# Reading a minibinder interface on a DUF7124 protein, swap by swap

Target, a DUF7124 domain-containing protein from Haloarculaceae: MPEGGDEGTVSGPVGAGADATSGPHGGDADEMTLAFTYRAAKALADPAAATTDAARWSDWVGIVGDVPTHVLNKFQREHVIDLDFFNGSGTRPTERLAEIGPSSMFYAERMVLVGLADEAGMEPEGWEFRPLEEAAEKAGWALA

Starting binder, 67 residues: RLRRLIRRLRGLTEEQLEKMIEDFRKNYGSREVQELYNTLKSFGLSPIEILIEFYRWVERRRRRRRR

Here is the predicted structure of the unmutated complex.
């Protein structure tokens, strides 16, 4: 029944071990879901470049923000980005992230929220929080 | 990625699979997804089969958005 993984670099023992120890985001090609807070995404000098880079090593990349949905839509349009998930009208950021569990297509065994330092604690159980400055330094993302 | 998704789907109850379908439809909220869903239901596809087609739709969407 299980046919084995064919996701990127997950085969071979060297790739798994070495990658897990090196990055602020917990390693390359691991099964991972990443979300940016809206405020963190706005603080990136080039949100399109950073989210494209994140998509190279994350299975799903989304954005959550405590702003009206049209603000999130305008932001993504302006930067020509199309992330995999976001919080819709009436759903707070923490609530949306909590919906991403084993019954969501966007679930991964490792789930990370990248936000500004004062947003620590927004993440629900099951999510790791990473301050943007730390994530950007490790990933090589320029800040605005 | 698809093989890992299928493995996870096989471990879920039908109720959980239906919830996943509804979350997907709400997340993308498009006429295209609604029409896809209606078509797949009309062919009698199982929840797992529907979710596999939803994943394929995401992959096609990603390719179209890369113009």
């Amino acid at each position: 029944m299980p046919e084995g993984g064919d996701e990127g670099t997950v085969s071979g023992p060297v790739g798994a071990g070495a990658d897990a120890t090196s990055g602020p985001h917990g390693g390359d090609a691991d099964e991972m879901t990443l979300a940016f807070t809206y405020r963190a995404a706005k603080a990136l000098a080039d949100p399109a470049a950073a989210t494209t880079d994140a998509a190279r090593w994350s299975d799903w990349v989304g954005i959550v923000g405590d702003v009206p949905t049209h603000v999130l839509n305008k932001f993504q349009r302006e930067h020509v980005i199309d992330l995999d998930f976001f919080n819709g009208s009436g759903t707070r950021p923490t609530e949306r992230l909590a919906e991403i569990g084993p019954s969501s297509m966007f679930y991964a065994e490792r789930m990370v929220l990248v936000g500004l330092a004062d947003e620590a604690g927004m993440e629900p159980e099951g999510w790791e929080f990473r301050p943007l400055e730390e994530a950007a330094e490790k990933a090589g993302w320029a800040l605005a | 990625r698809l093989r890992r998704l299928i493995r996870r789907l096989r471990g879920l109850t039908e109720e959980q699979l239906e919830k996943m379908i509804e979350d997907f439809r709400k997340n993308y909220g498009s006429r295209e997804v609604q029409e896809l869903y209606n078509t797949l239901k009309s062919f009698g596809l199982s929840p797992i089969e529907i979710l596999i087609e939803f994943y394929r739709w995401v992959e096609r969407r990603r390719r179209r958005r890369r113009r």

The site on the target is mostly loops. It includes acidic residues (E31, D59, D82, D84) and the stretch from P102 to Y107, along with W60 on a strand and R96 on a helix. All structures and binding effects here are model predictions, so experiments could tell a different story.

Each mutant is built from the working design, meaning the best one so far. Swaps always refer to binder residues.

## 1. R3E and R62K

R3 has no lasting contact, while R62, in helix 4, forms a salt bridge with target D84. The short version: likely no change in binding, so neither swap is kept.

K62 preserves the bridge and adds a hydrogen bond to the target's D59 backbone, but binder D23 loses its bond to target S104. Either positive side chain seems able to serve here.

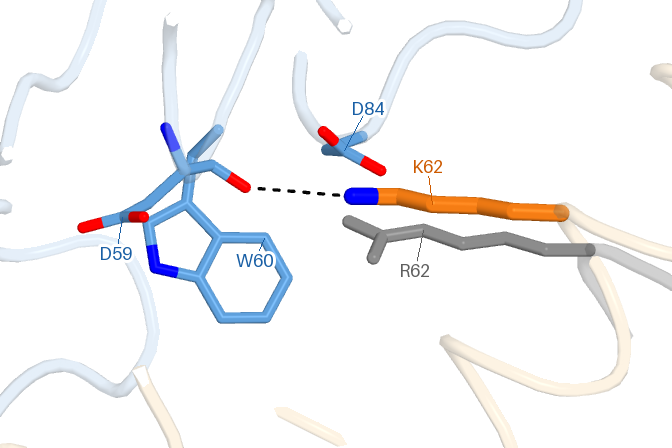
R62K near target D59, W60 and D84, with the old side chain gray, the new one orange and target residues blue. Each close-up shows one of several predicted models, with close polar atoms joined by dashes; some don't hold up in repeat predictions, and the text doesn't count them.

## 2. R7Q and D23R

R7 makes no regular contact. D23, in helix 2, pairs with target R96 and hydrogen-bonds to S104, though it sits near the like-charged E99. Status: predicted affinity falls far below the working design's.

The mutant cannot be placed reliably. Putting a positive charge opposite target R96 is the likelier cause.

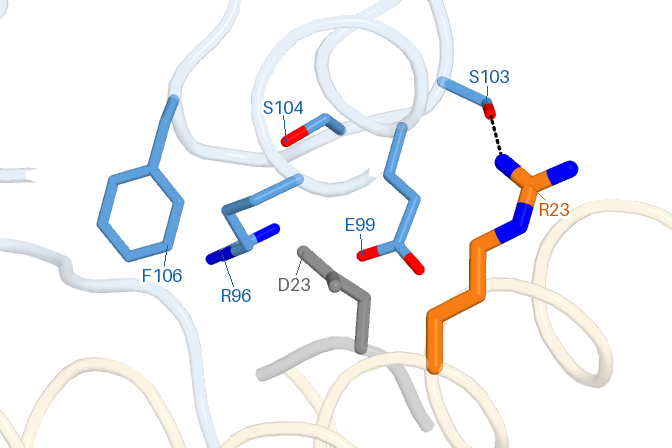
D23R with target R96, E99, S103, S104 and F106.

## 3. R1S and R62K

R1 meets target D59 through a salt bridge and a backbone hydrogen bond, and R62 pairs with D84. This variant is predicted to be a much stronger binder and becomes the working design.

S1 bonds through its backbone to target E31, while K62 reaches the D59 backbone and W60. Binder L5 also gains target M105, and R65 gains D84. Since the earlier R62K pairing was neutral, R1S may matter more, perhaps by letting the binder settle differently.

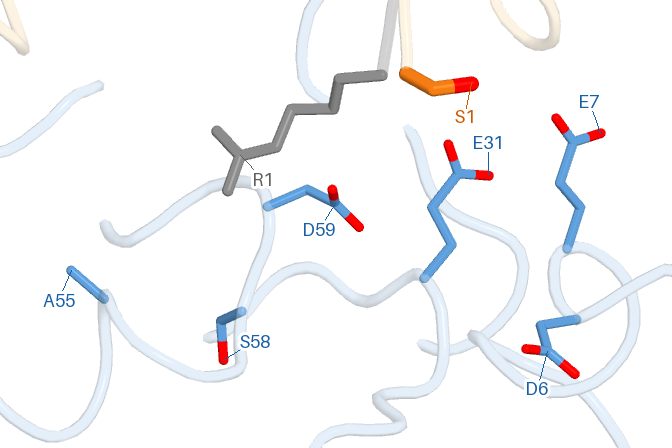
R1S with target E31, A55, S58 and D59.

## 4. D23E and N27Q

D23 pairs with target R96. N27 hydrogen-bonds to R96 and the D84 backbone while resting against F85 and F106. The short version: likely worse binding.

E23 keeps its bridge and adds target S104, M105 and F106. Q27 trades the D84 backbone for that of F86, and binder Y55 loses target M105. The longer amide may fit less well, despite the extra contacts.

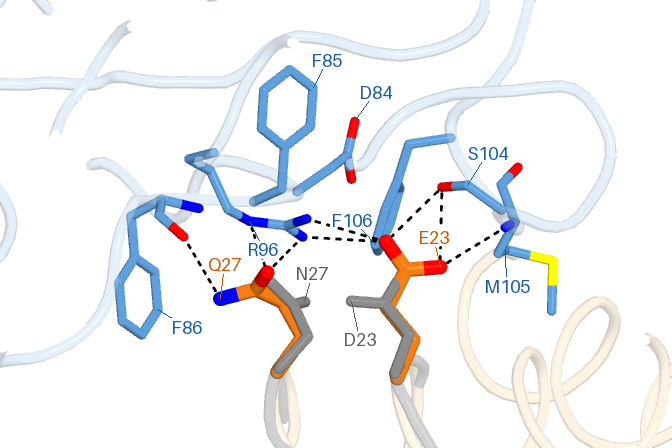
N27Q and D23E with target D84, F85, F86, R96 and S104 to F106.

## 5. D23E and R65N

D23 again starts opposite target R96, and R65 bridges to D82 and D84. Status: predicted affinity improves, and both swaps carry forward.

Glutamate's extra carbon appears to let E23 hold target R96 while reaching S104, F106 and the M105 backbone. N65 makes just a hydrogen bond to D82. With D23E common to both mutants, N27Q looks like the liability in mutant 4.

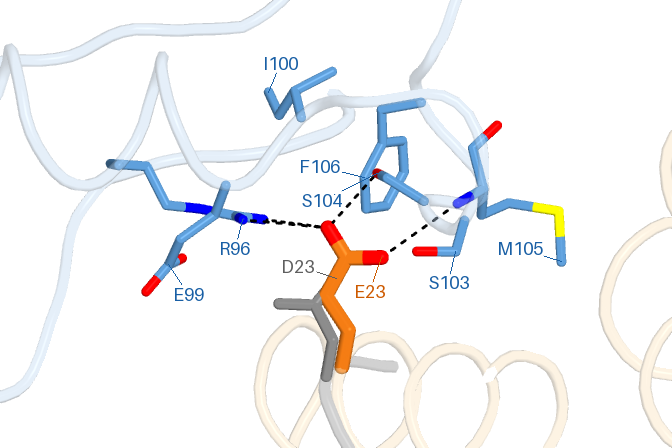
D23E with target R96, E99 and S103 to F106.

## 6. S1N and R61H

S1 only grazes target E31 and D59, while R61 forms a salt bridge with D82. This variant is modelled as a much weaker binder.

N1 brushes target D28. H61 still bonds to D82, but histidine is mostly uncharged and the bridge is gone. That may contribute, as may weakened contacts from binder L5, R8 and L12.

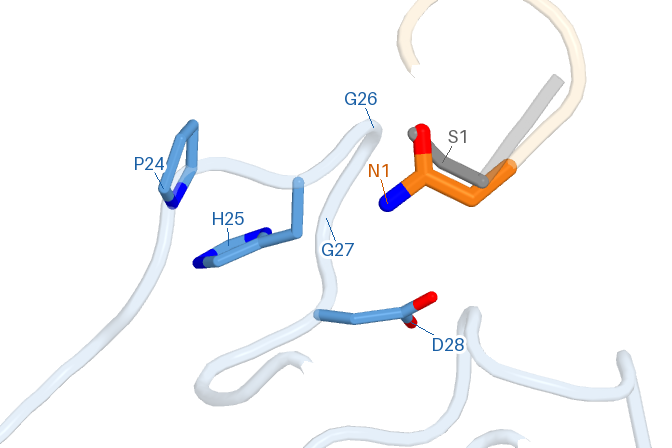
S1N beside the target stretch from P24 to D28.

## 7. L12H and N27Y

L12 rests against target S103, and N27 touches D84, F85, R96 and F106. The short version: likely far worse binding.

H12 adds a bond to the target's P102 backbone, but Y27 turns to R96 and E99 and the whole binder shifts. As with glutamine, a larger side chain may not fit the asparagine's niche.

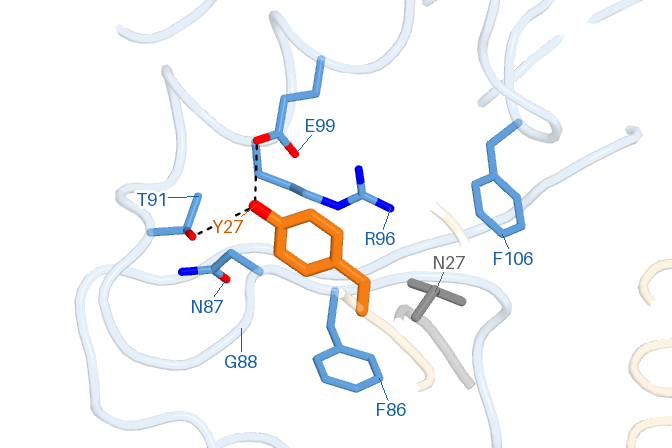
N27Y with target F86, R96, E99 and F106.

## 8. R8L and Y55L

R8, in helix 1, hydrogen-bonds to the target backbone at P102 and S104 and lies against Y107. Y55 covers W60 and M105. Status: predicted affinity drops sharply.

No dependable binding position emerges. Leucine can supply neither arginine's hydrogen bonds nor tyrosine's broad ring, so either loss could be responsible.

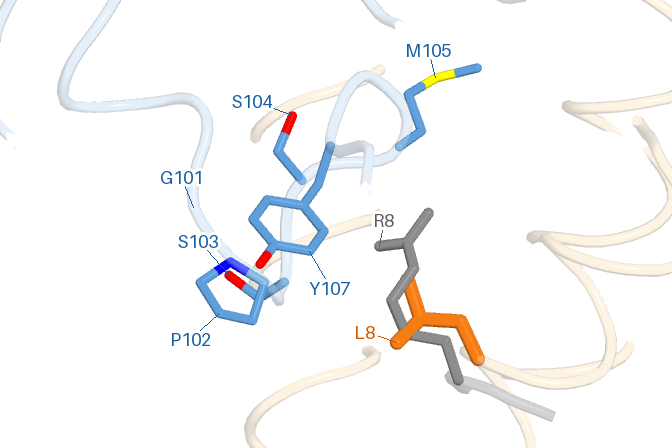
R8L with target G101 to M105 and Y107.

## 9. K62I and R66A

K62 touches target D59, W60 and D84, whereas R66 just brushes A55. This variant comes out as a much weaker binder in the prediction.

I62 hardly reaches D84, and A66 has no steady partner. Removing positive charge beside these aspartates is a plausible cause.

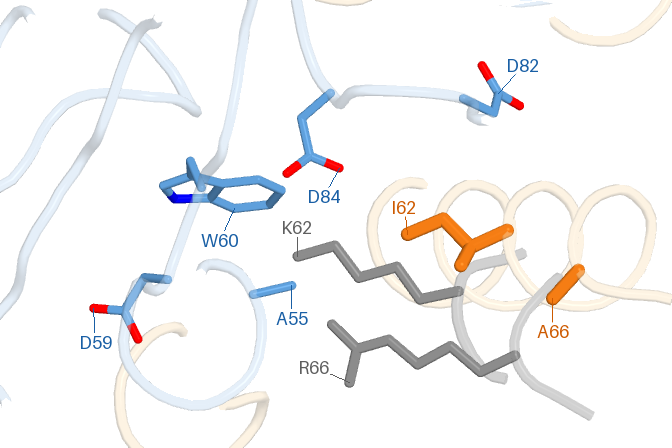
K62I and R66A with target A55, D59, W60, D82 and D84.

## 10. R8S and R66W

R8 holds the target's P102 to Y107 loop, and R66 skims A55. The short version: likely far worse binding.

The placement is again uncertain. Serine is probably too short to replace arginine's backbone bonds. Both R8 mutants point the same way, though each includes a second swap.

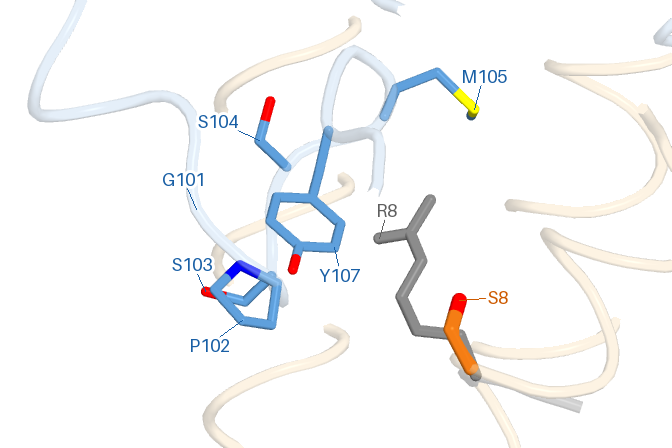
R8S laid onto the earlier design's pose, with target G101 to M105 and Y107.

## 11. S1K and F54Y

S1 lightly touches target E31 and D59, and F54 lightly touches M105. Status: predicted affinity is greatly diminished.

K1 leans on target D59, Y54 remains marginal, and binder L5 loses target M105. These modest changes don't readily explain so large a drop.

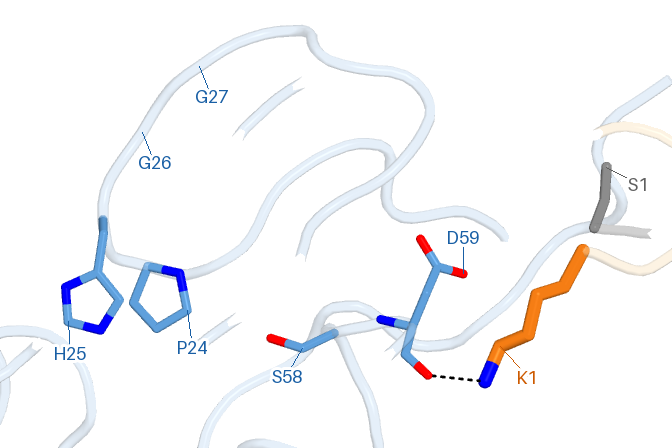
S1K with target P24 to G27, S58 and D59.

## 12. R4E and E23Y

R4 contacts target E31 and the A29 backbone. E23 links R96 with S104 to F106. This variant is expected to be the weaker binder by a wide margin.

It finds no trustworthy pose. E4 brings negative charge to an acidic loop and Y23 cannot form the salt bridge, so both swaps are suspect.

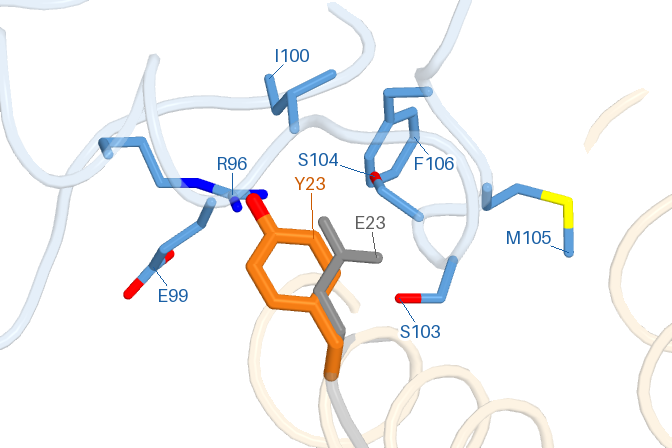
E23Y laid onto the earlier design's pose, with target R96, E99 and S103 to F106.

## 13. V58E and R61M

V58 sits against target W60, and R61 pairs with D82. The short version: likely far worse binding.

The binder's position becomes unreliable. A greasy contact turns charged while a salt bridge is removed, and both changes make helix 4 less positive opposite an acidic surface.

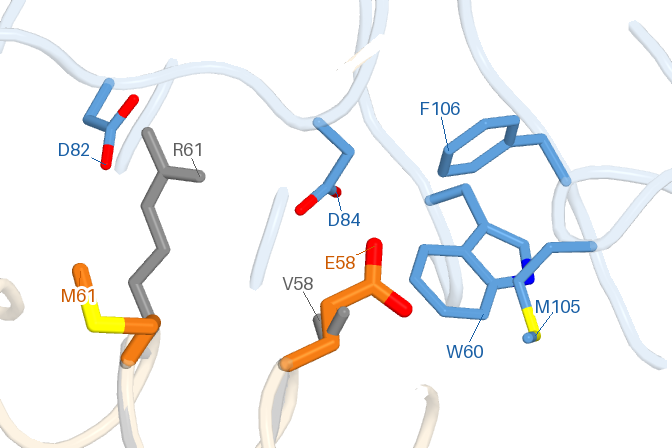
V58E and R61M laid onto the earlier design's pose, with target W60, D82, D84, M105 and F106.

## 14. Y55F and K62R

Y55 covers target W60 and M105, while K62 touches D59, W60 and D84. Status: predicted affinity is lower than the working design's.

Both new residues keep the same partners, so local contacts give no clear reason. Farther away, binder L5 slips off target M105, and binder R8 no longer presses against target P102.

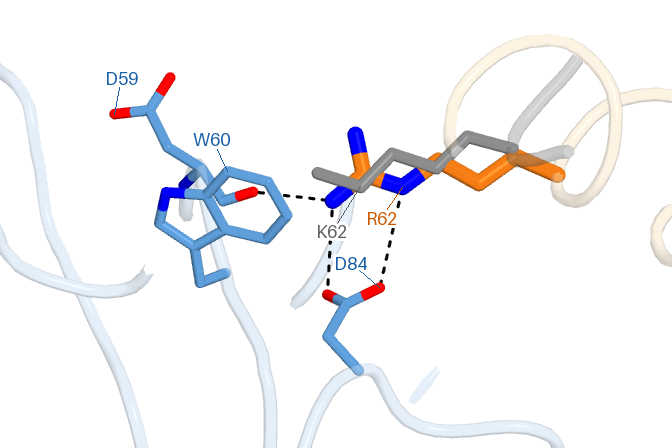
K62R with target D59, W60 and D84.

## 15. S1R and E59M

S1 sits loosely by target E31 and D59, and the binder's E59 has no steady partner. This variant is predicted to be the weaker binder.

R1 regains its bridge to target D59 and M59 meets W60, but binder K62 loses its bond to the target's D59 backbone. Positions 1 and 62 may compete for that spot.

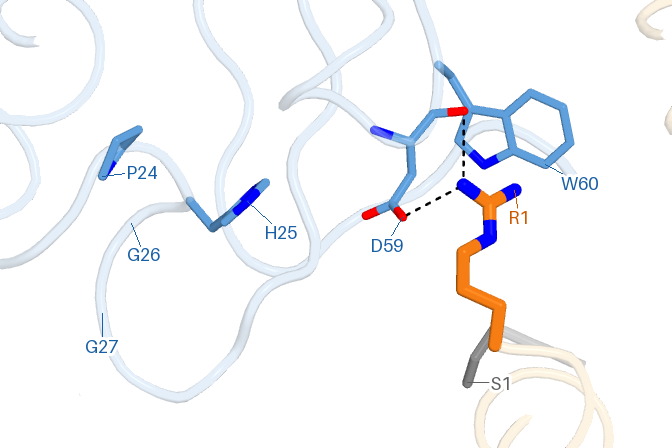
S1R with target P24 to G27, D59 and W60.

## 16. F24V and E59Q

F24 lies against target M105, and binder E59 is still unpartnered. The short version: likely better binding, making this the working design.

V24 keeps the M105 contact with less bulk, and Q59 grazes target W60. A snugger fit or the removal of negative charge near the target's aspartates could explain the gain.

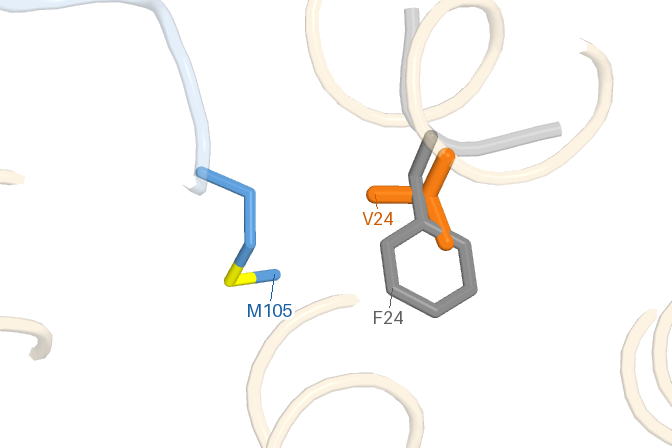
F24V with target M105.

## 17. I48E and Q59M

I48 has no lasting target contact, and Q59 just reaches target W60. Status: predicted affinity is about the same, so the working design stays.

E48 remains out of contact, while M59 rests more fully on W60 without evident benefit. Its tolerance here also points toward S1R as the problem in mutant 15.

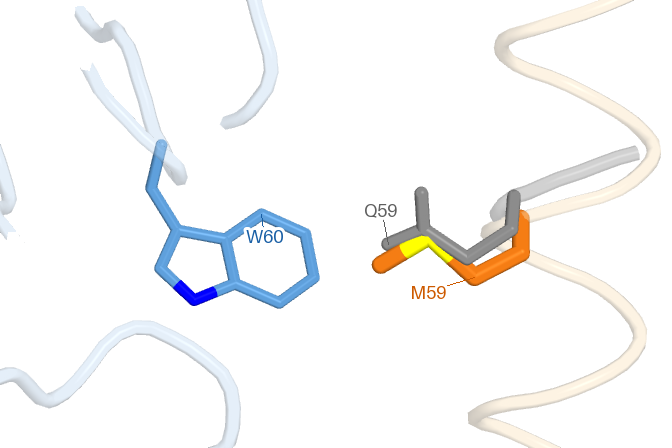
Q59M with target W60.

## 18. Y55K and K62R

Y55 spans target W60 and M105, and K62 bonds to D84 and the D59 backbone. This variant is computed to be a much weaker binder.

K55 takes over the D59 backbone bond but loses M105, while R62 keeps its D84 bridge. Binder S1 and R4 each lose a hydrogen bond. Lysine probably substitutes poorly for a ring between two hydrophobic residues.

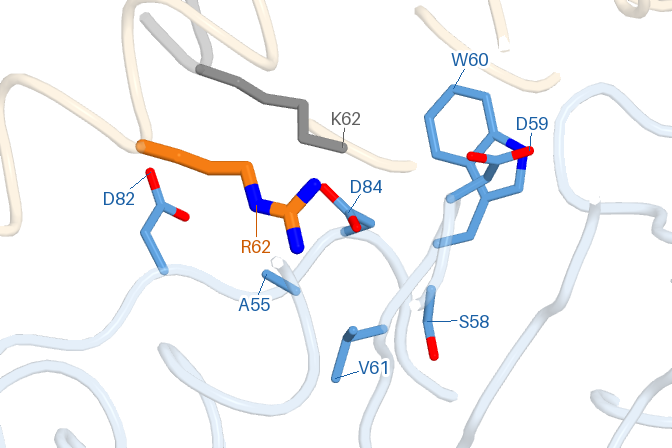
K62R with target A55, D59, W60, D82 and D84.

## 19. Y28R and R67F

Y28 lies against target F106, and the terminal R67 has no regular contact. The short version: likely far worse binding.

R28 loses F106 and the binder shifts, with F67 among hydrophobic target residues such as L34, W57 and W141. That new patch apparently doesn't compensate for disturbing the original interface.

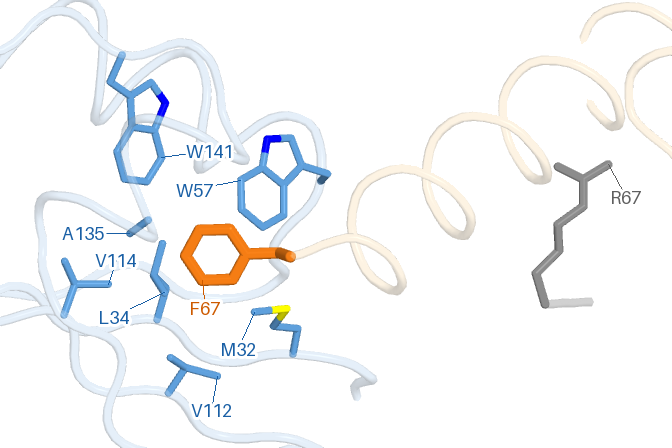
R67F with target M32, L34, W57, V112 and W141, the old binder laid onto the new pose.

## What this target wants

The best design is mutant 16, which carries R1S, D23E, F24V, E59Q, R62K and R65N. It is predicted to bind far better than the start, with a confidently modelled interface.

Final sequence: SLRRLIRRLRGLTEEQLEKMIEEVRKNYGSREVQELYNTLKSFGLSPIEILIEFYRWVQRRKRRNRR

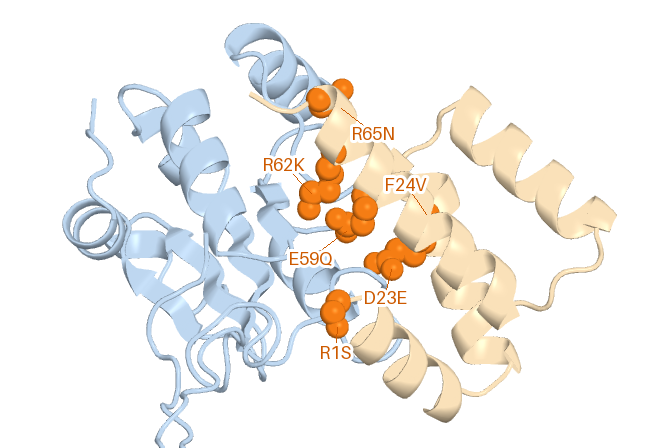
The final complex, with the target pale blue, the binder pale orange and side chains that differ from the start as orange spheres.

Because swaps came in pairs, advice on single positions is inferred. The predictions favor a hydrophobic core of binder L5, M20, V24, Y28, Y55 and V58 against target W60, M105 and F106. Around it, they favor arginine at 8 for the target's loop backbone, glutamate at 23 for target R96, and a compact asparagine at 27.

Facing the target's acidic residues, they favor R4, R61 and K62 on the binder, with a small serine at 1 and neutral side chains at 59 and 65. Avoid acids at 4 and 58, extra bulk at 1 and 27, and losing the negative charge at 23 or the tyrosines at 28 and 55. An added salt bridge or hydrophobic patch is no guarantee of better predicted binding if existing contacts give way.